# Fitting a minibinder to a leucine-rich site with charged edges

A surface that mixes hydrocarbon and charge asks two things of a binder. Its nonpolar patches need a close-fitting cover that excludes water, while the polar groups beside them need either partners or continued access to solvent. The target here, a transcriptional repressor from a Chloroflexota bacterium, posed this problem with a group of leucines bordered by arginine, glutamate and histidine.

Target sequence: MTAPREIILSVIAQSSDHLSAEEILKRARRADPRLNKSVVYRNLSLLTSLGLISYTNLGNGRSEYELHRHPHHHHLVCRNCHRIFEFAPQTFARLERELNAAYGFAADLDHLAIFGLCAKCRAKKNMGGHHPHKL

Starting minibinder, 85 residues: MRPSIDPERYRRDLEILERKIKSSKISDKDRKEALRILRRIRRAFDSGGDPLRLLIRLIVLMADYLAKDPSGSEIPEILERLLRQ

Here is the predicted structure of the unmutated complex.
Amino acid sequence: MTAPREIILSVIAQSSDHLSAEEILKRARRADPRLNKSVVYRNLSLLTSLGLISYTNLGNGRSEYELHRHPHHHHLVCRNCHRIFEFAPQTFARLERELNAAYGFAADLDHLAIFGLCAKCRAKKNMGGHHPHKL
Amino acid sequence: MRPSIDPERYRRDLEILERKIKSSKISDKDRKEALRILRRIRRAFDSGGDPLRLLIRLIVLMADYLAKDPSGSEIPEILERLLRQ
């Protein structure tokens, strides 16, 4: 019998991309149909707290996990169109020091989601004299 | 195959991990298995192979122990560094 944790880690490791908890559960059930949401989330929480997988909140109810094996990278998320852009800055060391100095806060800046407006959506706002809405 | 690995970095981490596993409060059976897996990880790194599956096995073996005794807190950091190799 393969432990749920081994199945979950193997699913994440076999993916070249981020996976949602729902996708992890779906793939893990191929190996063990008894797995449920509670078991998957418990193991994801444990592995994240140990720093062995990374958790990224992409907004809009979407959260994704990946094995902590890649260089640090971050996401720019457009609040309007929800497009995601990846970037890999050299460091946030100054921000880490400022948060520690000002608040005593030990920030985890490994996988940030930074929310804003992309260039295309910024152009739409600058053009509008009225409020475009989804109807 | 993973590129550009500095052998001094992973060898130092593996030596520290070995000492911490030997002194950990895990069962004798699991300690022996962890050390066996660790030797295989070292051979995989030394040969330019990819130790990922072996690292996963070690994590699975140790995760519950690490969760119960956070005083061994350096082990997760070492495992994370090895994953990033």

The target's Leu9, Leu50, Leu52 and Leu67 made up the nonpolar part of the site, with Arg5, Glu6, His68 and Arg69 around them. The binder faced it mainly with its third and fourth helices. Both chains began with a Leu52, so those two need telling apart.

All structures and binding effects described here came from computation, with none measured in the lab. Each design made substitutions in the binder and was compared with the current lead, initially the starting sequence.

## Design 1: V60N

V60N came out about level in the prediction. Valine, on helix 3, had rested against the target's Arg5 and Glu6. Asparagine kept the Glu6 contact and hydrogen-bonded to Arg5, including its backbone. The new bonds may only have repaid the cost of stripping water from an amide. Valine stayed.

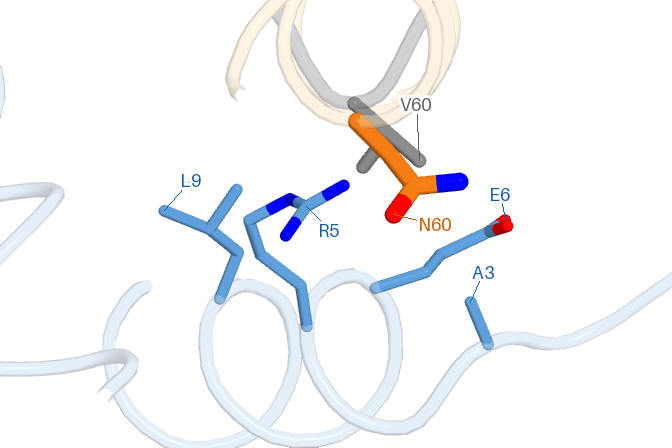
V60N beside the target's Arg5, Glu6 and Leu9, with the old side chain gray, the new one orange and target residues blue. Only one of the repeated predictions is pictured each time, with dashes for its possible hydrogen bonds; the description keeps to bonds found in a majority of the models.

## Design 2: R2K+L52I+L66H

R2K+L52I+L66H fell far behind in the prediction, with no reliable placement on the target. The binder's Arg2 had sat near the like-charged target Arg69, its Leu52 had lain against Leu67 and Arg69, and its Leu66 had grazed Leu50. Lysine kept the charge, isoleucine moved a branch and histidine added polarity, but their effects could not be separated.

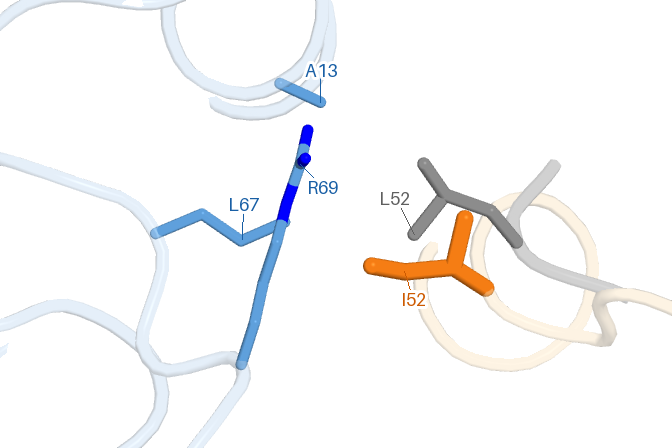
L52I with the target's Ala13, Leu67 and Arg69.

## Design 3: V60I

With V60I, the prediction put the binder far behind. Isoleucine adds just one carbon to the valine that met the target's Arg5 and Glu6, yet no dependable complex emerged. Since asparagine had been tolerated, the spot may have lacked room for a bulkier branched hydrocarbon.

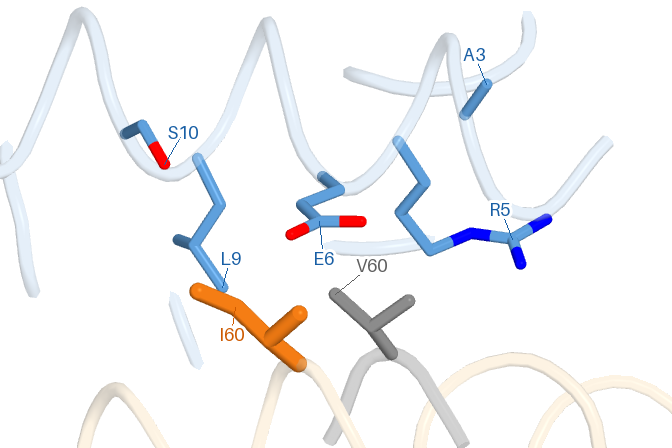
V60I near the target's Arg5, Glu6, Leu9 and Ser10.

## Design 4: I56V

I56V came out behind the current lead, and its modelled position was uncertain. Ile56, on helix 3, had leaned on the target's Leu9. Valine is one carbon shorter, which perhaps weakened a contact that this particular version of the interface relied on.

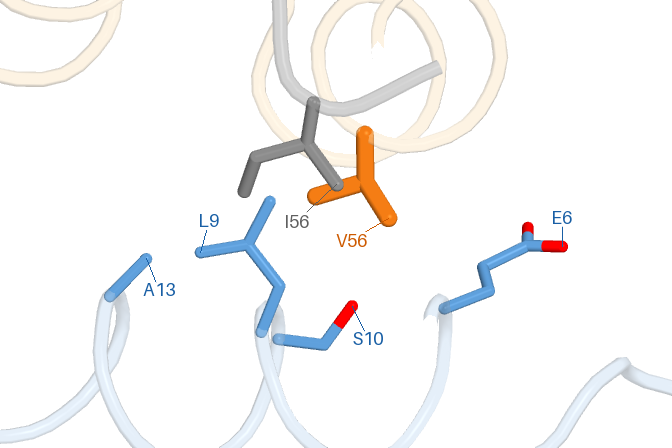
I56V with the target's Glu6, Leu9, Ser10 and Ala13.

## Design 5: R84L

R84L also finished behind in the prediction, without a clear binding arrangement. Arg84, at the end of helix 4, had lain along the target's Arg69 and hydrogen-bonded to His72. Leucine offers neither the reach nor the hydrogen-bond donors, which plausibly mattered at this polar edge.

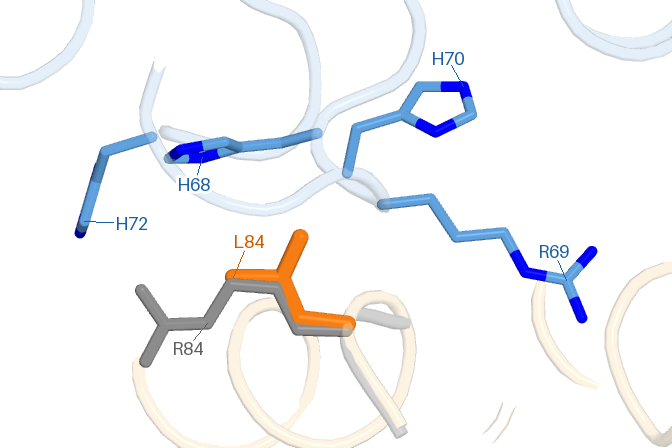
R84L, laid onto the earlier design's pose, by the target's His68, Arg69 and His72.

## Design 6: D50W

D50W landed far behind, and the prediction could not settle on a complex. The binder's Asp50, in a loop, had formed a salt bridge with the target's Arg69. Tryptophan removed that charge pairing and added a large ring, either of which could have been responsible.

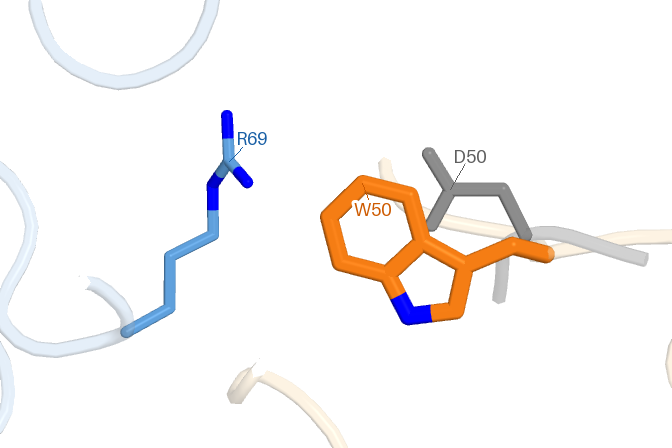
D50W and the target's Arg69.

## Design 7: P76L

The prediction placed P76L far behind the current lead. Pro76, on helix 4, had sat against the target's Leu50, and the variant had no trustworthy pose. Leucine is nonpolar too, so the likelier explanation lay in proline's compact ring or its constraint on the backbone.

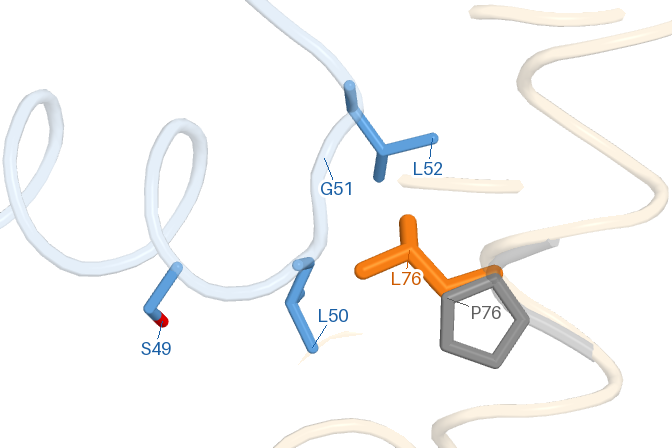
P76L, laid onto the earlier design's pose, near the target's Leu50, Gly51 and Leu52.

## Design 8: L52G+E80L+L83M

L52G+E80L+L83M came out behind in the prediction. Glycine gave up the contacts that binder position 52 had made with the target's Leu67 and Arg69. At 80, leucine lost glutamate's hydrogen bond to His68 but lay against the target's Leu52, Leu67 and His68. Met83 only brushed Ala13 and Leu67, where leucine had sat firmly on Leu67.

The binder's Ile56 also gained a contact with Ser10. The losses apparently outweighed the new packing, though no single substitution could be blamed.

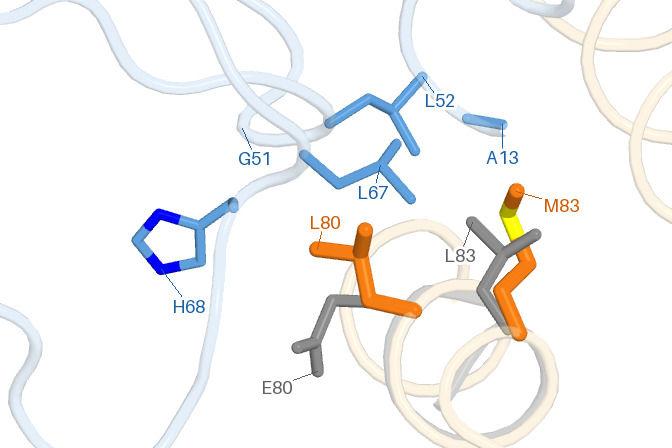
E80L and L83M, with the old binder laid onto the new pose, by the target's Ala13, Leu52, Leu67 and His68.

## Design 9: I56E+D64E+L83V

For I56E+D64E+L83V, the predicted result was far behind, with no credible docking. The substitutions put a charge where isoleucine had covered the target's Leu9, lengthened the acid paired with Arg5, and shortened the side chain against Leu67. Charge beside a leucine is a reasonable suspect, but it was not tested alone.

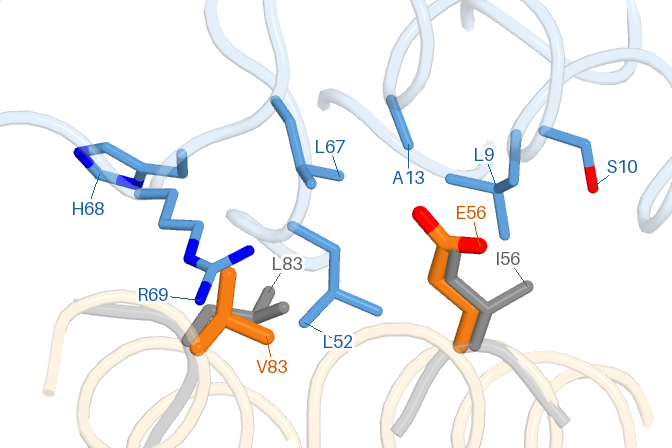
I56E and L83V, laid onto the earlier design's pose, near the target's Leu9, Ser10 and Leu67.

## Design 10: L83Q

L83Q trailed far behind in the prediction and left the binder without a well-defined position. Leu83, on helix 4, had covered the target's Leu67. Glutamine is similar in size but ends in a polar amide, suggesting that this contact needed a well-fitted hydrocarbon.

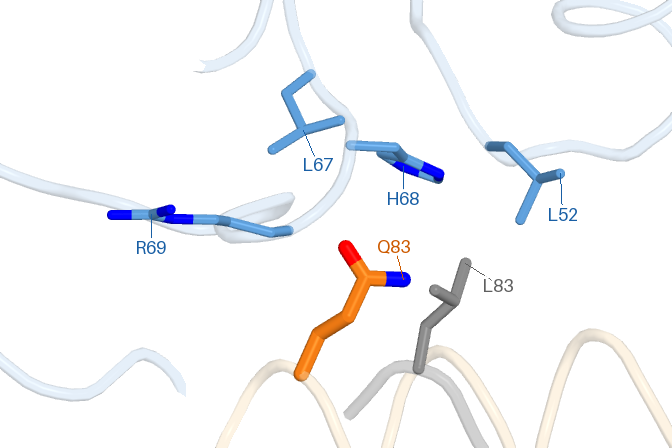
L83Q with the target's Leu52, Leu67, His68 and Arg69.

## Design 11: L66M

L66M came out ahead in the prediction. Leucine at this helix 3 position had only skimmed the target's Leu50, whereas methionine settled against it. The longer, flexible chain probably closed a gap while keeping the contact nonpolar. This design became the current lead.

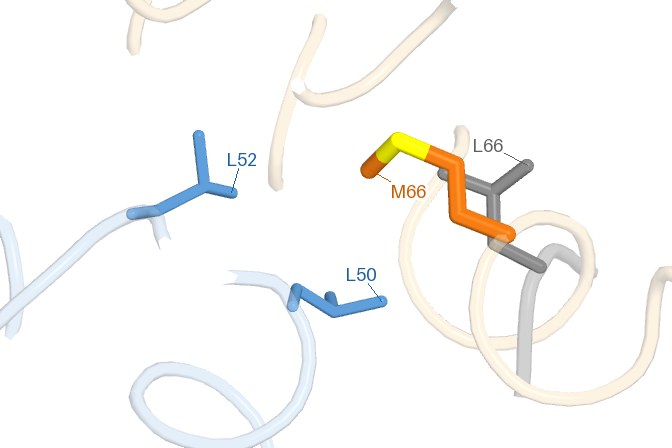
L66M beside the target's Leu50 and Leu52.

## Design 12: L52W

L52W dropped far behind the current lead, with no convincing modelled complex. In that lead, the binder's Leu52 lay against the target's Ala13, having shifted from its original partners. A rigid indole may have been too large for the space, so leucine stayed.

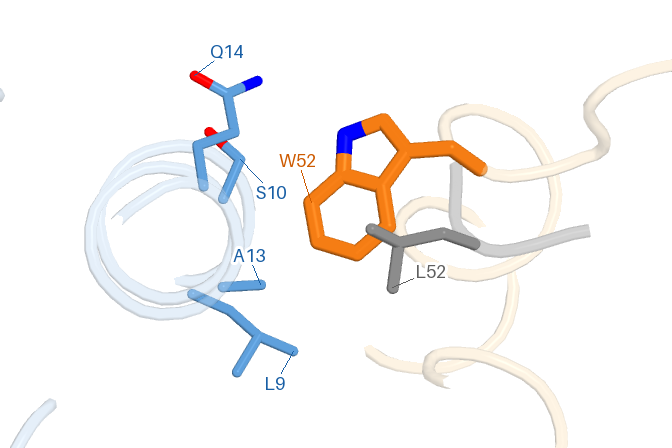
L52W near the target's Leu9, Ser10, Ala13 and Gln14.

## Design 13: L55V+A63V+E80V

L55V+A63V+E80V moved ahead in the prediction and became the current lead. Binder position 55 made no lasting target contact before or after. Val63 kept alanine's contact with the target's Arg5 and also reached Leu46 and Leu50. At 80, glutamate against His68 gave way to valine against the target's Leu52.

Elsewhere, the binder's Glu77 met His70, its Arg84 came near the like-charged Arg69, and its Asp64 lost the salt bridge to Arg5. Fuller coverage of the leucines is a plausible reason for the gain, but the credit belongs to the group.

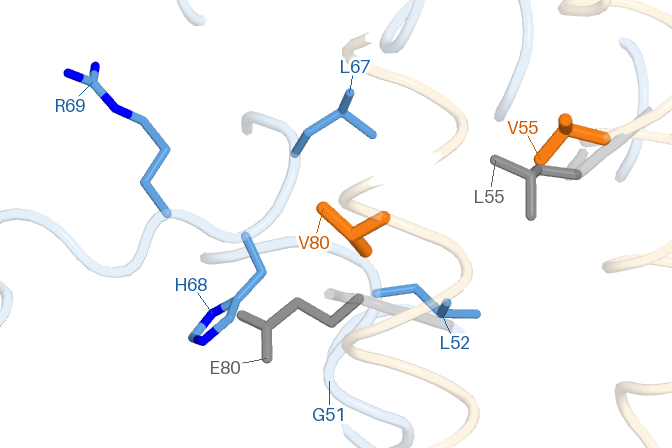
E80V and L55V with the target's Gly51, Leu52, Leu67 and His68.

## Design 14: I59T

I59T came out ahead in the prediction and took over as the current lead. Threonine, on helix 3, touched the same target residues as isoleucine had, Leu9 and Leu52, and the salt bridge from the binder's Asp64 to Arg5 returned. The smaller branched side chain may have let the helix seat better, though the contacts did not establish why.

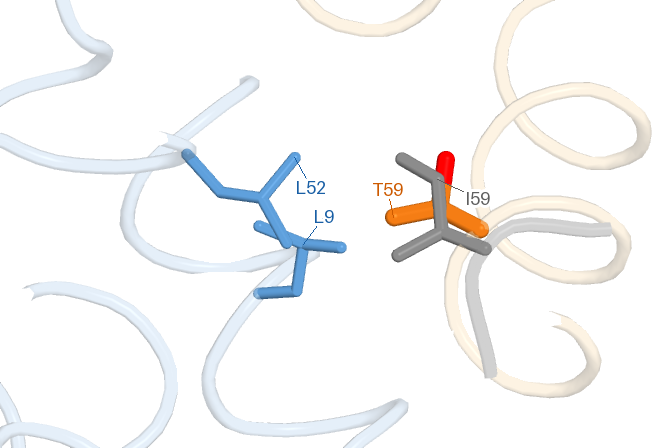
I59T with the target's Leu9 and Leu52.

## Design 15: I56V

I56V, now on a different background, came out about even in the prediction and was not kept. Isoleucine had been touching the target's Ser10, while valine met Glu6 and Leu9. The binder's Leu83 gained Leu9, but Asp64 lost its salt bridge and Arg84 its hydrogen bond to the His68 backbone. Since this substitution had fallen behind in design 4, its cost seemed to depend on the surrounding interface.

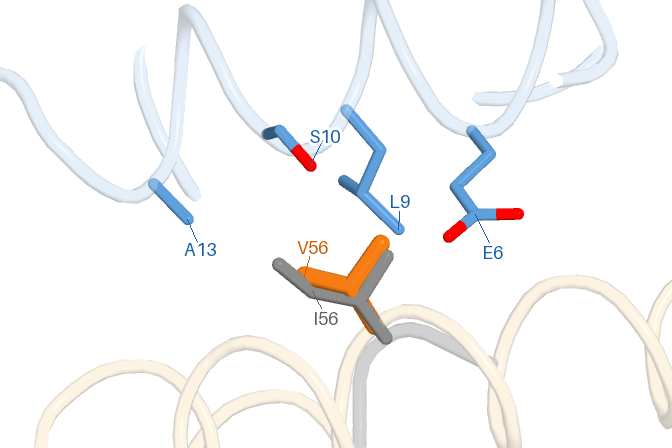
I56V among the target's Glu6, Leu9, Ser10 and Ala13.

## Design 16: S27T

S27T left the prediction essentially unchanged. Neither serine nor threonine in this binder loop held a contact with the target, as might be expected away from the interface. The binder's Leu83 picked up Leu9 without evident benefit, and the current lead stood.

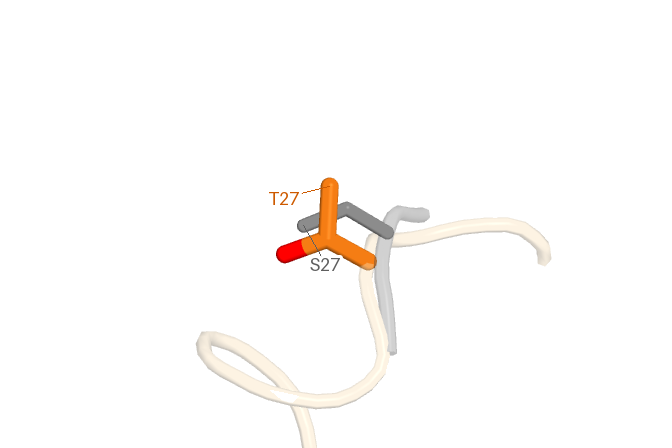
S27T, with no target residue close enough to be drawn.

## Design 17: L52Q+M66F+V80L

L52Q+M66F+V80L ended up behind in the prediction. Glutamine at binder position 52 grazed the target's Ala13 and Gln14, as leucine had. Phe66 made only slight contact with Leu50, where methionine had fitted closely. Leu80 added Leu67 to valine's contacts with the target's Leu52 and His68. The looser fit at Leu50 may have contributed, but it was not isolated.

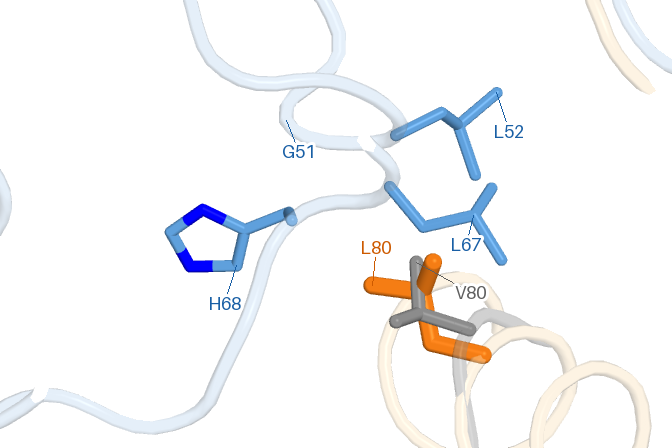
V80L with the target's Gly51, Leu52, Leu67 and His68.

## Design 18: D64E+P76D+L83R

D64E+P76D+L83R came out far behind, and no reliable complex was predicted. The acid paired with the target's Arg5 grew longer, aspartate replaced a proline lightly touching the Leu50 to Leu52 stretch, and arginine replaced the leucine on Leu67. Charges against nonpolar surface were a likely problem, although the earlier losses at 76 and 83 had needed no charge.

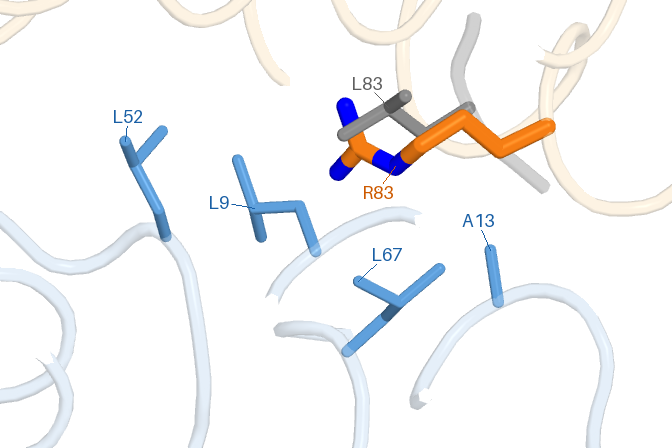
L83R near the target's Leu9, Ala13, Leu52 and Leu67.

## Design 19: D64W

D64W finished roughly level in the prediction and was not adopted. The salt bridge from the binder's Asp64 to the target's Arg5 gave way to a glancing tryptophan contact, while the binder's Leu83 gained Leu9. The bridge therefore seemed dispensable, perhaps because water competes well for charges at an interface's rim.

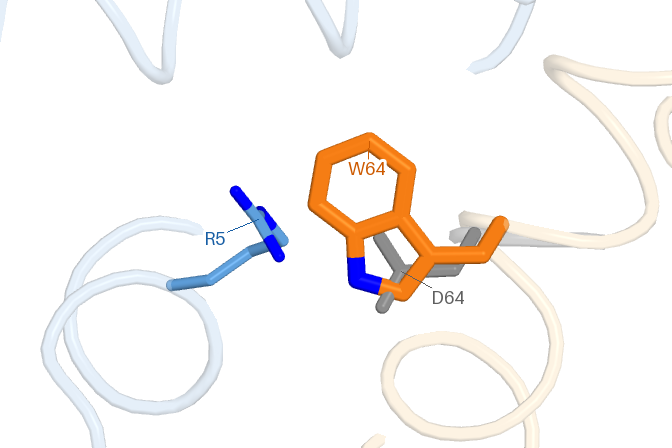
D64W and the target's Arg5.

## What this target wants from a binder

The best overall was design 14, carrying L55V+I59T+A63V+L66M+E80V. It came out far ahead of the starting binder in the prediction, with a confidently modelled interface.

Final sequence: MRPSIDPERYRRDLEILERKIKSSKISDKDRKEALRILRRIRRAFDSGGDPLRLVIRLTVLMVDYMAKDPSGSEIPEILVRLLRQ

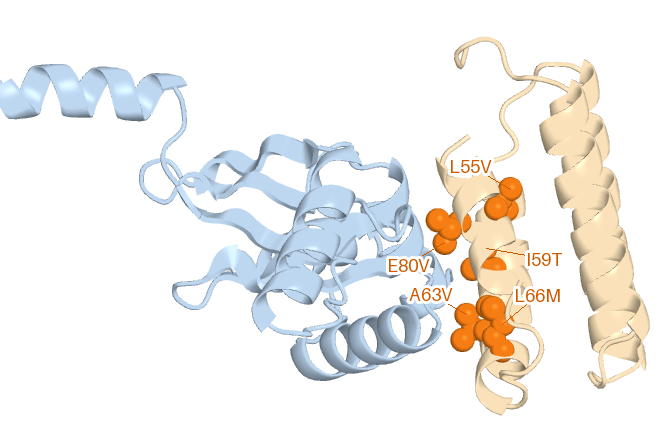
The final complex, with the target pale blue, the binder pale orange and side chains that differ from the start as orange spheres.

The predictions favored close coverage of the target's leucines by side chains of moderate size. On helix 3, that meant flexible Met66 against Leu50, compact Thr59 against Leu9 and Leu52, and Val63 spanning Arg5, Leu46 and Leu50. On helix 4, Val80 met the target's Leu52 and His68, while Leu83 covered Leu67. The evidence was most direct for binder positions 59, 66 and 83, since the two valines arrived in a group.

At the edges, the predictions favored keeping the binder's Arg84, which ended up hydrogen-bonded to the backbone of the target's Leu67 and His68 despite the nearby charge of Arg69. Position 60, facing Arg5 and Glu6, accepted either valine or asparagine. Ile56, against Ser10, was the safer choice across backgrounds, while Asp64 could give up its salt bridge with little predicted effect.

The predictions disfavored extra bulk in the form of isoleucine at binder position 60 or tryptophan at 52, along with polar replacements for Leu83. They also argued for retaining Pro76 and Asp50, the latter tested only against tryptophan in the starting binder. Making a side chain larger or more nonpolar was no general recipe here, and the favored choices appeared to match the space available over each target leucine.